Side-chain changes in a nanobody designed against a Sinorhizobium Rap1a domain protein

The target is the Rap1a immunity protein domain-containing protein from Sinorhizobium sp. GL28, possibly just one domain of it: MKSIILAASMLTTLPSISLAEFIDGNEIYKRCEGPNAVSVATYAMGVADTYDLLVRYEKTTPFFCIPLQVSARQLKDVMCRYLREHPENRQQGAAGLGAVAFREAWPCS

The starting binder is a 116-residue nanobody (VHH): EVQLQASGGGLVQAGGSLRLSCAASRSLSSLLVTGWYRQAPGKQRELVASIFVDGGTHYPDSVKGRFAISRDNAENTVYLQMNSLKPEDTAVYYCNTLTFDLMEFWGQGTQVTVSS

A model of the two together, with the target as the first chain:
Amino acid sequence: MKSIILAASMLTTLPSISLAEFIDGNEIYKRCEGPNAVSVATYAMGVADTYDLLVRYEKTTPFFCIPLQVSARQLKDVMCRYLREHPENRQQGAAGLGAVAFREAWPCS
Amino acid sequence: EVQLQASGGGLVQAGGSLRLSCAASRSLSSLLVTGWYRQAPGKQRELVASIFVDGGTHYPDSVKGRFAISRDNAENTVYLQMNSLKPEDTAVYYCNTLTFDLMEFWGQGTQVTVSS
Repeated sequence: MKSIILAASMLTTLPSISLAEFIDGNEIYKRCEGPNAVSVATYAMGVADTYDLLVRYEKTTPFFCIPLQVSARQLKDVMCRYLREHPENRQQGAAGLGAVAFREAWPCS
Repeated sequence: EVQLQASGGGLVQAGGSLRLSCAASRSLSSLLVTGWYRQAPGKQRELVASIFVDGGTHYPDSVKGRFAISRDNAENTVYLQMNSLKPEDTAVYYCNTLTFDLMEFWGQGTQVTVSS
């Protein structure tokens, strides 16, 4: 009986979790500058995949045109460079900032 | 939340011009892309013009050279200049925006009628 109470007490020390937050450029830039750079590559792939799906499914003009051989590390490098060079935009949603970064690097002809 | 107010529609003779306005409730620099769509009765809604946050524009072939999208950041307003209007341009015109969080918002429609 008392062992179960101890397990419940440990859960109350965790910080609050927000389930409906959108990540912004300040958070991604912080990750660019620290040990979590791999999470930026994963996020950037997610942004690119989402826009590719929207183009294919909705038949809309793409915002950017990433070449087939571009790696996840290149996507990270492009997004992090954009955020480094544009501190004035970091408060904006990271998905849109990723799209702007990719459009700057790989415009469609 | 973005509120968009479209205005400037009306009745115009073929060959005439109209200018539509779309006033946004927040800074245009916070909007990834803003554009105009139109829908004629019995037809699918179609893109007419878009302007990206970097100022880049896009037009389908049906309006290219006749329509011009622009913006005024001080007034938080996007404009559609429609020239050389044809009866087939008759539709309800809607402005729309996509935010940096990929959230889509629509304005109310404004009717454009081009008589022959």

The site combines helical surface, including target Ala95, Gly96, Val100 and Arg103, with loop residues such as Phe22, Thr61, Phe63 and Gln92. It is largely nonpolar, and all three of the nanobody's CDR loops reach it. Numbering runs sequentially along each chain, with no antibody scheme. All structures and outcomes here are computed, and none has been measured. Each variant is compared with the parent, meaning the best design so far.

1. Ser30Gly + Phe100Ile + Asp101Asn ranks far lower than the starting design. In the parent's CDR3, Phe100 lies across target Gln92, Gly93, Gly96, Leu97 and Val100 and makes a backbone-to-backbone hydrogen bond with Gly96. Binder Asp101 rests on target Phe22, while Ser30 grazes target Gln92. The variant cannot be placed reliably on the target. Glycines leave a flat surface that suits a ring, so losing Phe100 is a plausible cause, but the three changes cannot be separated.

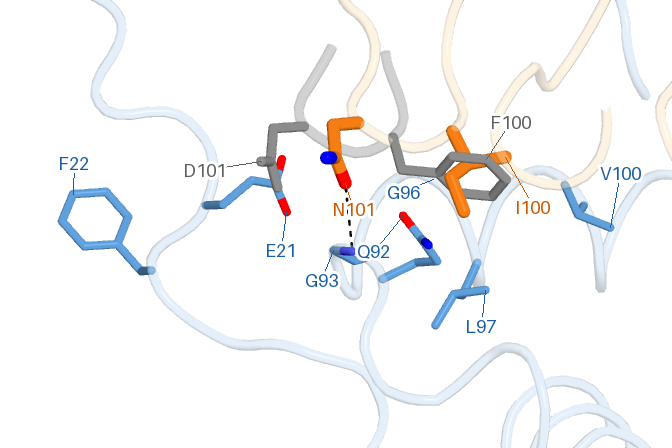
Phe100Ile and Asp101Asn near target Phe22, Gln92, Gly96 and Val100, with old side chains in gray, new ones in orange and target residues in blue. Each close-up shows one of several predicted models, with close polar atoms joined by dashes; some don't hold up in repeat predictions, and the text doesn't count them.

2. With Leu32Ser, computed binding goes down sharply. The parent's leucine, in CDR1, sits against target Phe63 and Gly96, and with serine there is no dependable model of the complex. A small polar side chain probably leaves this greasy surface poorly covered.

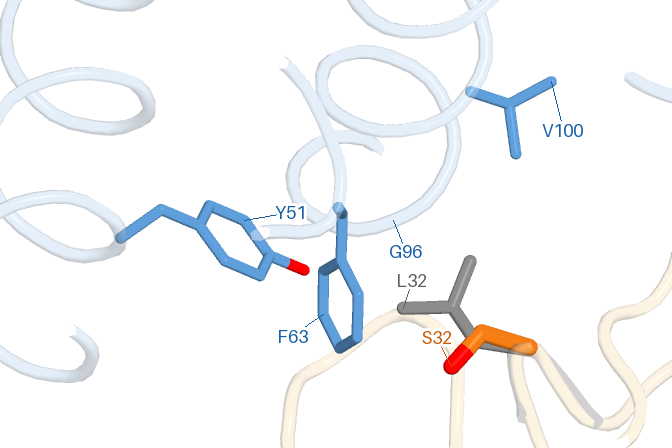
Leu32Ser overlaid on the parent's pose, beside target Tyr51, Phe63, Gly96 and Val100.

3. Leu102Phe comes out far behind in the prediction. Leu102, in CDR3, contacts target Ala95 in the parent, whereas the variant has no well-defined position on the target. Both side chains are hydrophobic, and the contacts do not explain the drop.

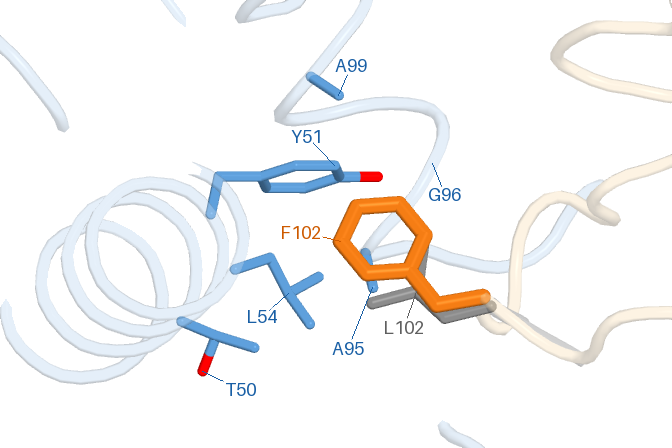
Leu102Phe superimposed on the parent's pose, with target Thr50, Tyr51, Leu54 and Ala95.

4. Leu32Arg ranks much lower. The leucine's fit against target Phe63 and Gly96 again gives way to an uncertain binding mode. Since a short polar residue and a long charged one both do badly, the likely requirement is a nonpolar side chain of suitable size. Burying a charge without a partner is generally costly.

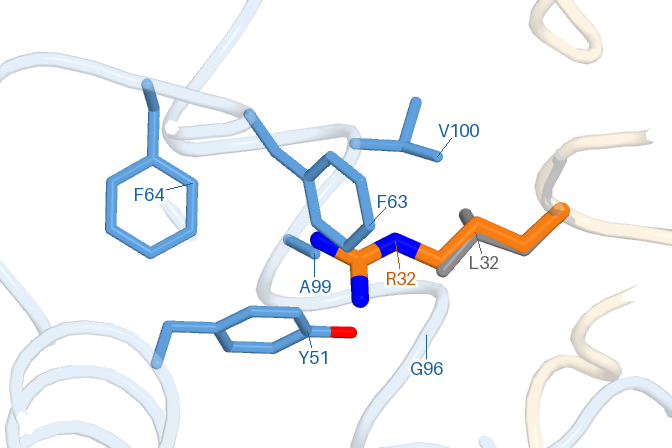
Leu32Arg laid onto the parent's pose, among target Tyr51, Phe63, Gly96 and Ala99.

5. Ser30Tyr + Phe52Leu + Phe100Tyr falls a long way behind in the prediction, and no trustworthy pose emerges. In the parent, CDR2 Phe52 lies against target Phe63 and Arg103, both natural partners for an aromatic ring. The variant removes that ring, adds a hydroxyl to the ring over target Gly93 and Gly96, and puts bulk where Ser30 only brushes target Gln92. Any of these could be responsible.

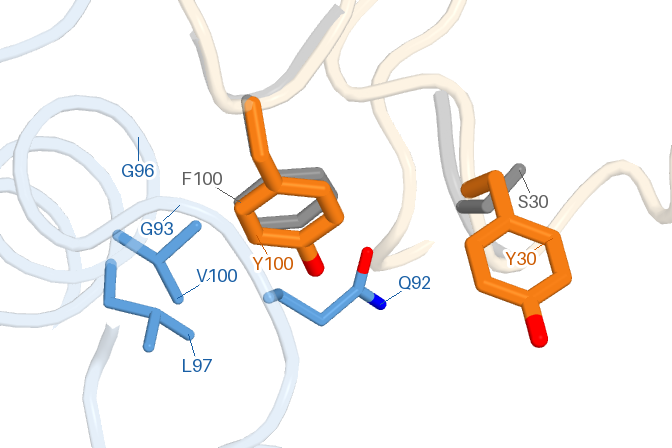
Phe100Tyr and Ser30Tyr overlaid on the parent's pose, near target Gln92, Gly93, Gly96 and Leu97.

6. Val53Ala ranks lower than the parent. This CDR2 valine just reaches target Val100, and alanine keeps no consistent contact. So light a touch hardly accounts for the result, and the larger side chain may also help support the loop between binder Phe52 and Asp54.

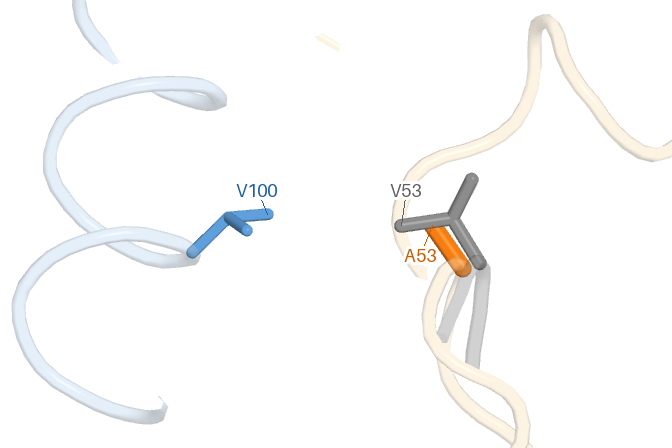
Val53Ala next to target Val100.

7. For Leu32Val + Asp54Glu + Asp101Val, computed binding drops steeply. The parent has Leu32 on target Phe63 and Gly96, CDR2 Asp54 in a salt bridge with target Arg103, and Asp101 on target Phe22. The variant has no reliable placement. Two of the changes look conservative, but valine shortens the reach at position 32 and glutamate moves the charge outward at 54. No single change can be blamed.

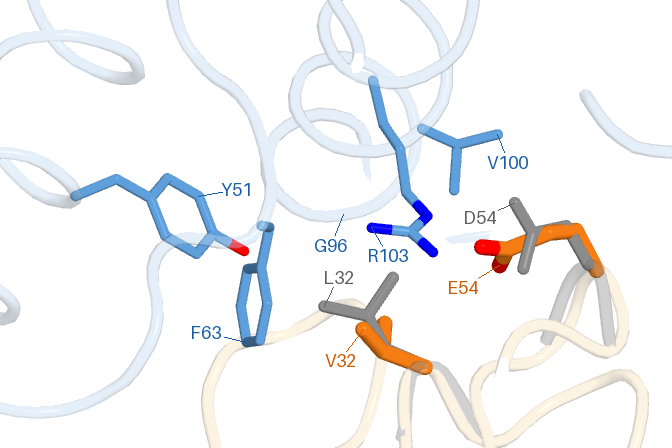
Leu32Val and Asp54Glu set onto the parent's pose, with target Phe63, Gly96 and Arg103.

8. His58Lys + Asp101Asn + Leu102Phe comes out ahead in the prediction, and all three changes pass into the new parent. Where Leu102 meets target Ala95, Phe102 settles among target Val47, Thr50, Tyr51, Leu54, Ala95 and Ala99, a mostly hydrophobic pocket formed by helices. Asn101 stays on target Phe22. In CDR2, His58's packing on target Thr61 becomes a light touch of Lys58 on Thr61, Pro62 and Cys108. Binder Ser50 also gains contact with target Thr61, and binder Leu98 with target Leu54. It is tempting to credit the filled pocket, but Leu102Phe alone ranks far lower in variant 3. Any benefit from the ring seems to depend on one or both accompanying changes.

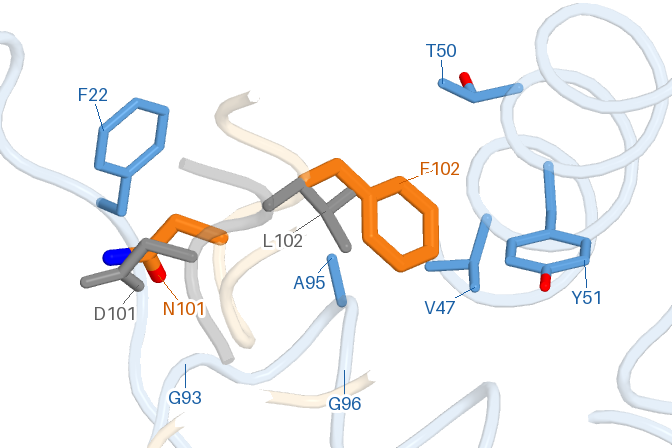
Leu102Phe and Asp101Asn with target Phe22, Val47, Thr50, Tyr51 and Ala95.

9. Leu98Asp sends computed binding far down. In the parent, this CDR3 leucine leans on target Tyr51 and Leu54, and with aspartate the complex is no longer modelled with confidence. A carboxylate would probably have to shed water against these side chains with no opposite charge to compensate.

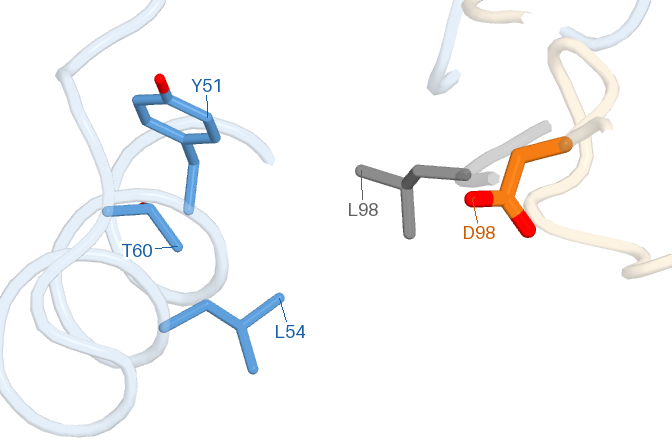
Leu98Asp beside target Tyr51, Leu54 and Thr60.

10. Val33Ile ranks higher and is carried forward. In CDR1, valine only skims target Thr60, while isoleucine nestles against target Tyr51 and Phe63. The extra carbon appears to bring the side chain within reach of both rings while keeping its beta-branched shape. Binder Ser50 loses its packing on target Thr61, which does not cancel the gain.

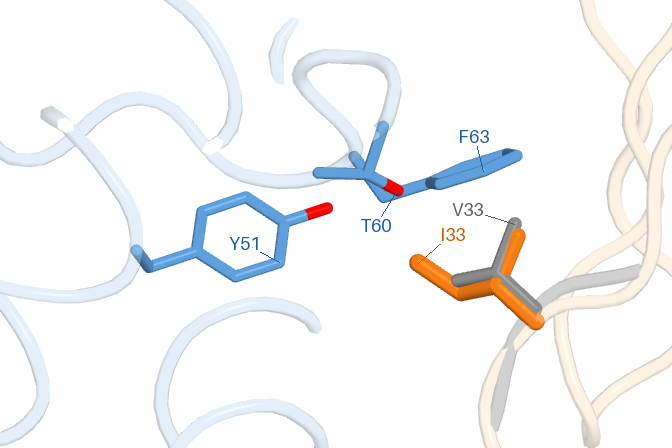
Val33Ile with target Tyr51, Thr60 and Phe63.

11. Lys58Asn lands far behind in the prediction. In the current parent, the lysine lies along target Pro62 and Phe63. Asparagine instead contacts target Thr61 and hydrogen bonds to it. Elsewhere, binder Leu32, Ile33 and Ser50 lose their packing on target Ala99, Tyr51 and Phe63, respectively. Lysine's long aliphatic stem may help seat the binder, and a new hydrogen bond apparently cannot make up for packing lost across the interface.

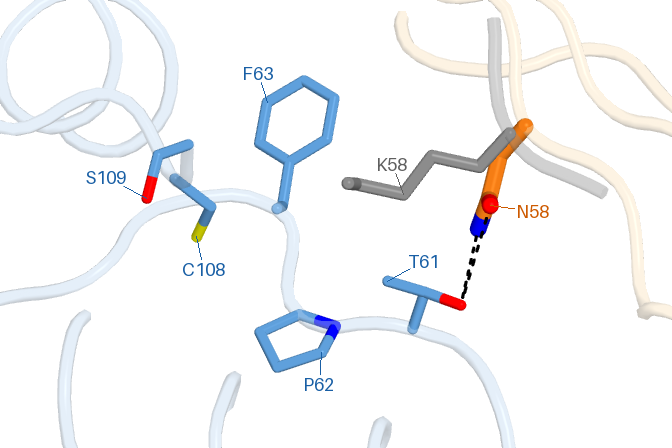
Lys58Asn near target Thr61, Pro62, Phe63 and Cys108.

12. With Glu104Pro, computed binding goes up, and this variant becomes the parent. The CDR3 glutamate makes only glancing contact with target Lys59, and proline has no persistent contact, so the contacts do not explain the gain. Proline may restrict the loop to a useful shape, or removing the charge may help.

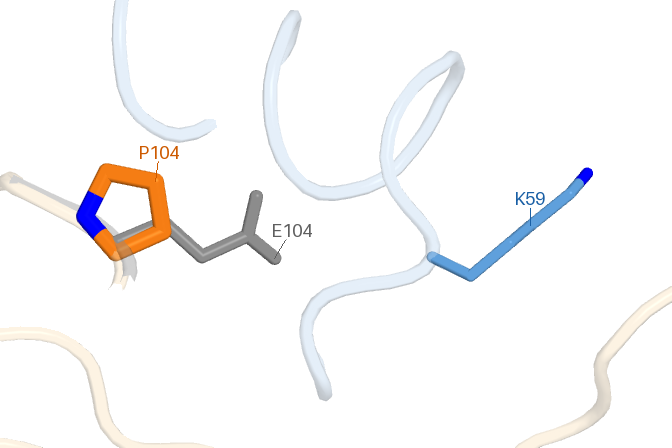
Glu104Pro alongside target Lys59.

13. Phe102Ile ranks far lower. The parent's ring occupies the pocket running from target Val47 and Tyr51 across to Ala95 and Ala99, while the isoleucine variant finds no convincing pose. Hydrophobicity alone seems insufficient in this parent, perhaps because a shorter, branched side chain cannot fill the space as a flat ring does.

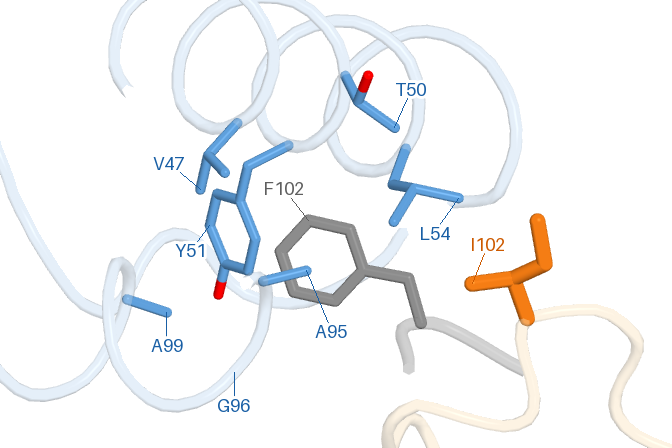
Phe102Ile overlaid on the parent's pose, among target Val47, Tyr51, Leu54, Ala95 and Ala99.

14. Ser50Asn + Asp54Glu + Phe102Ala brings a large fall in computed binding. In the parent, CDR2 Ser50 hydrogen bonds to target Thr61 and touches Phe63, Asp54 pairs with target Arg103, and Phe102 fills the pocket. The variant's placement is too uncertain to read contacts from. Emptying the pocket would fit with variant 13, although the other changes may contribute. Asp54Glu appears here and in variant 7 only in combination, so its own effect is unknown.

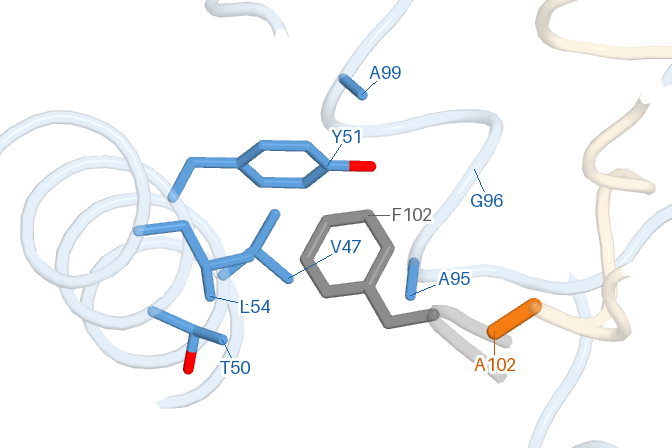
Phe102Ala with target Val47, Thr50, Tyr51, Leu54 and Ala99.

15. Phe102Tyr comes out behind in the prediction. Tyrosine keeps most of the pocket contacts and adds a hydrogen bond to the backbone of target Ala95, but no longer packs against Ala99. Binder Leu47 picks up target Thr60, while binder Ser50 loses its hydrogen bond to target Thr61. Keeping the ring costs less than switching to isoleucine, yet accommodating the hydroxyl seems to shift the binder unfavorably.

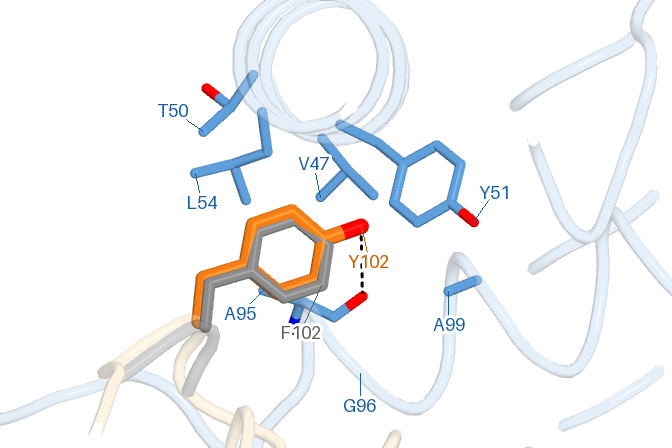
Phe102Tyr among target Val47, Tyr51, Leu54, Ala95 and Ala99.

16. Val53Trp ranks about level with the parent, so valine stays. Tryptophan rests on target Asn89 and Val100, where valine scarcely reaches Val100. Taken with Val53Ala, this suggests that the position benefits from something larger than alanine but gains nothing overall from much more bulk.

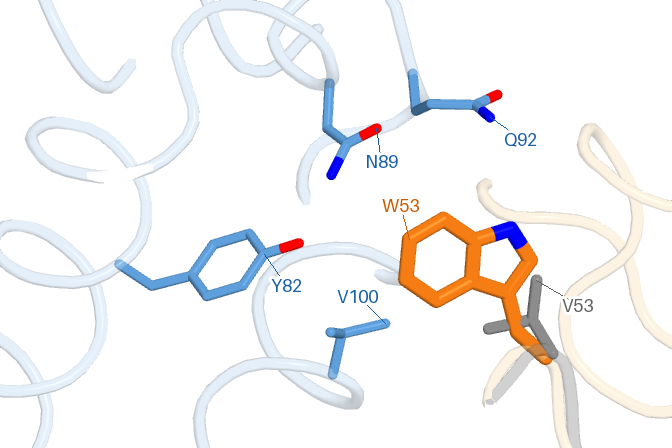
Val53Trp near target Tyr82, Asn89, Gln92 and Val100.

17. Asp54Asn lowers computed binding by a wide margin. Aspartate lies against target Arg103 and forms a salt bridge with it, whereas asparagine merely brushes target Val100. Binder Ile33 and Leu98 also come off target Tyr51 and Leu54, respectively, and binder Ser50 loses its hydrogen bond to target Thr61. Aspartate and asparagine are nearly the same size, so the negative charge is very likely what matters.

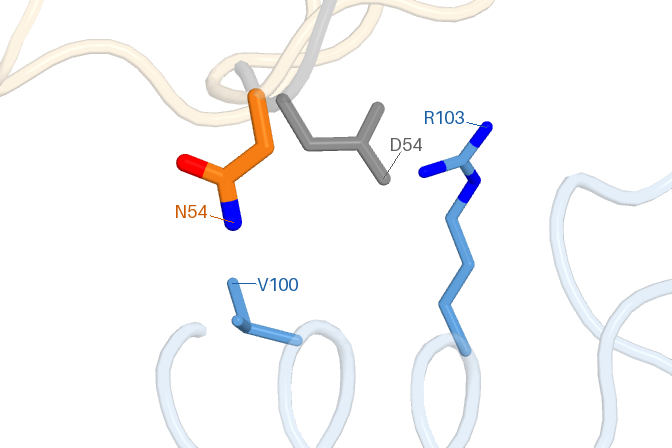
Asp54Asn beside target Val100 and Arg103.

The best design overall is variant 12, which carries Val33Ile + His58Lys + Asp101Asn + Leu102Phe + Glu104Pro. It ranks far higher than the start, and its interface is predicted with confidence.

Its sequence is: EVQLQASGGGLVQAGGSLRLSCAASRSLSSLLITGWYRQAPGKQRELVASIFVDGGTKYPDSVKGRFAISRDNAENTVYLQMNSLKPEDTAVYYCNTLTFNFMPFWGQGTQVTVSS

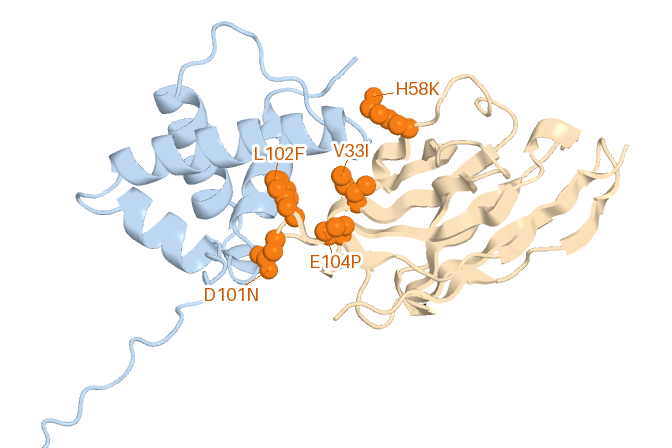
The whole final complex, with the target in pale blue, the binder in pale orange and the side chains that differ from the start as orange spheres.

Against this target, the predictions favor a closely fitted hydrophobic interface supported by a salt bridge. In CDR3, they favor Phe102 in the pocket between target Tyr51 and Ala95, though it helps only when introduced along with Lys58 and Asn101. Binder Leu98 covers target Leu54, and Asn101 and Met103 meet target Phe22. Binder Phe100 lies over target Gly93 and Gly96, and Phe52 against target Phe63 and Arg103. Both rings look worth keeping, although neither is changed in isolation.

Around them, the preference is for aliphatic Leu32 and Ile33 in CDR1, a negatively charged Asp54 facing target Arg103, and a long side chain such as lysine at binder position 58. Binder Ser29 and Ser50 supply hydrogen bonds to target Gln92 and Thr61, the first involving backbone. Valine is enough at position 53, and proline is favored at 104 despite having no steady contact. The changes to avoid are polar or charged residues at binder positions 32 and 98, loss of the charge at 54, alanine at 53, asparagine at 58, and isoleucine or tyrosine at 102. At both 58 and 102, the predictions prefer keeping the existing packing to gaining a hydrogen bond.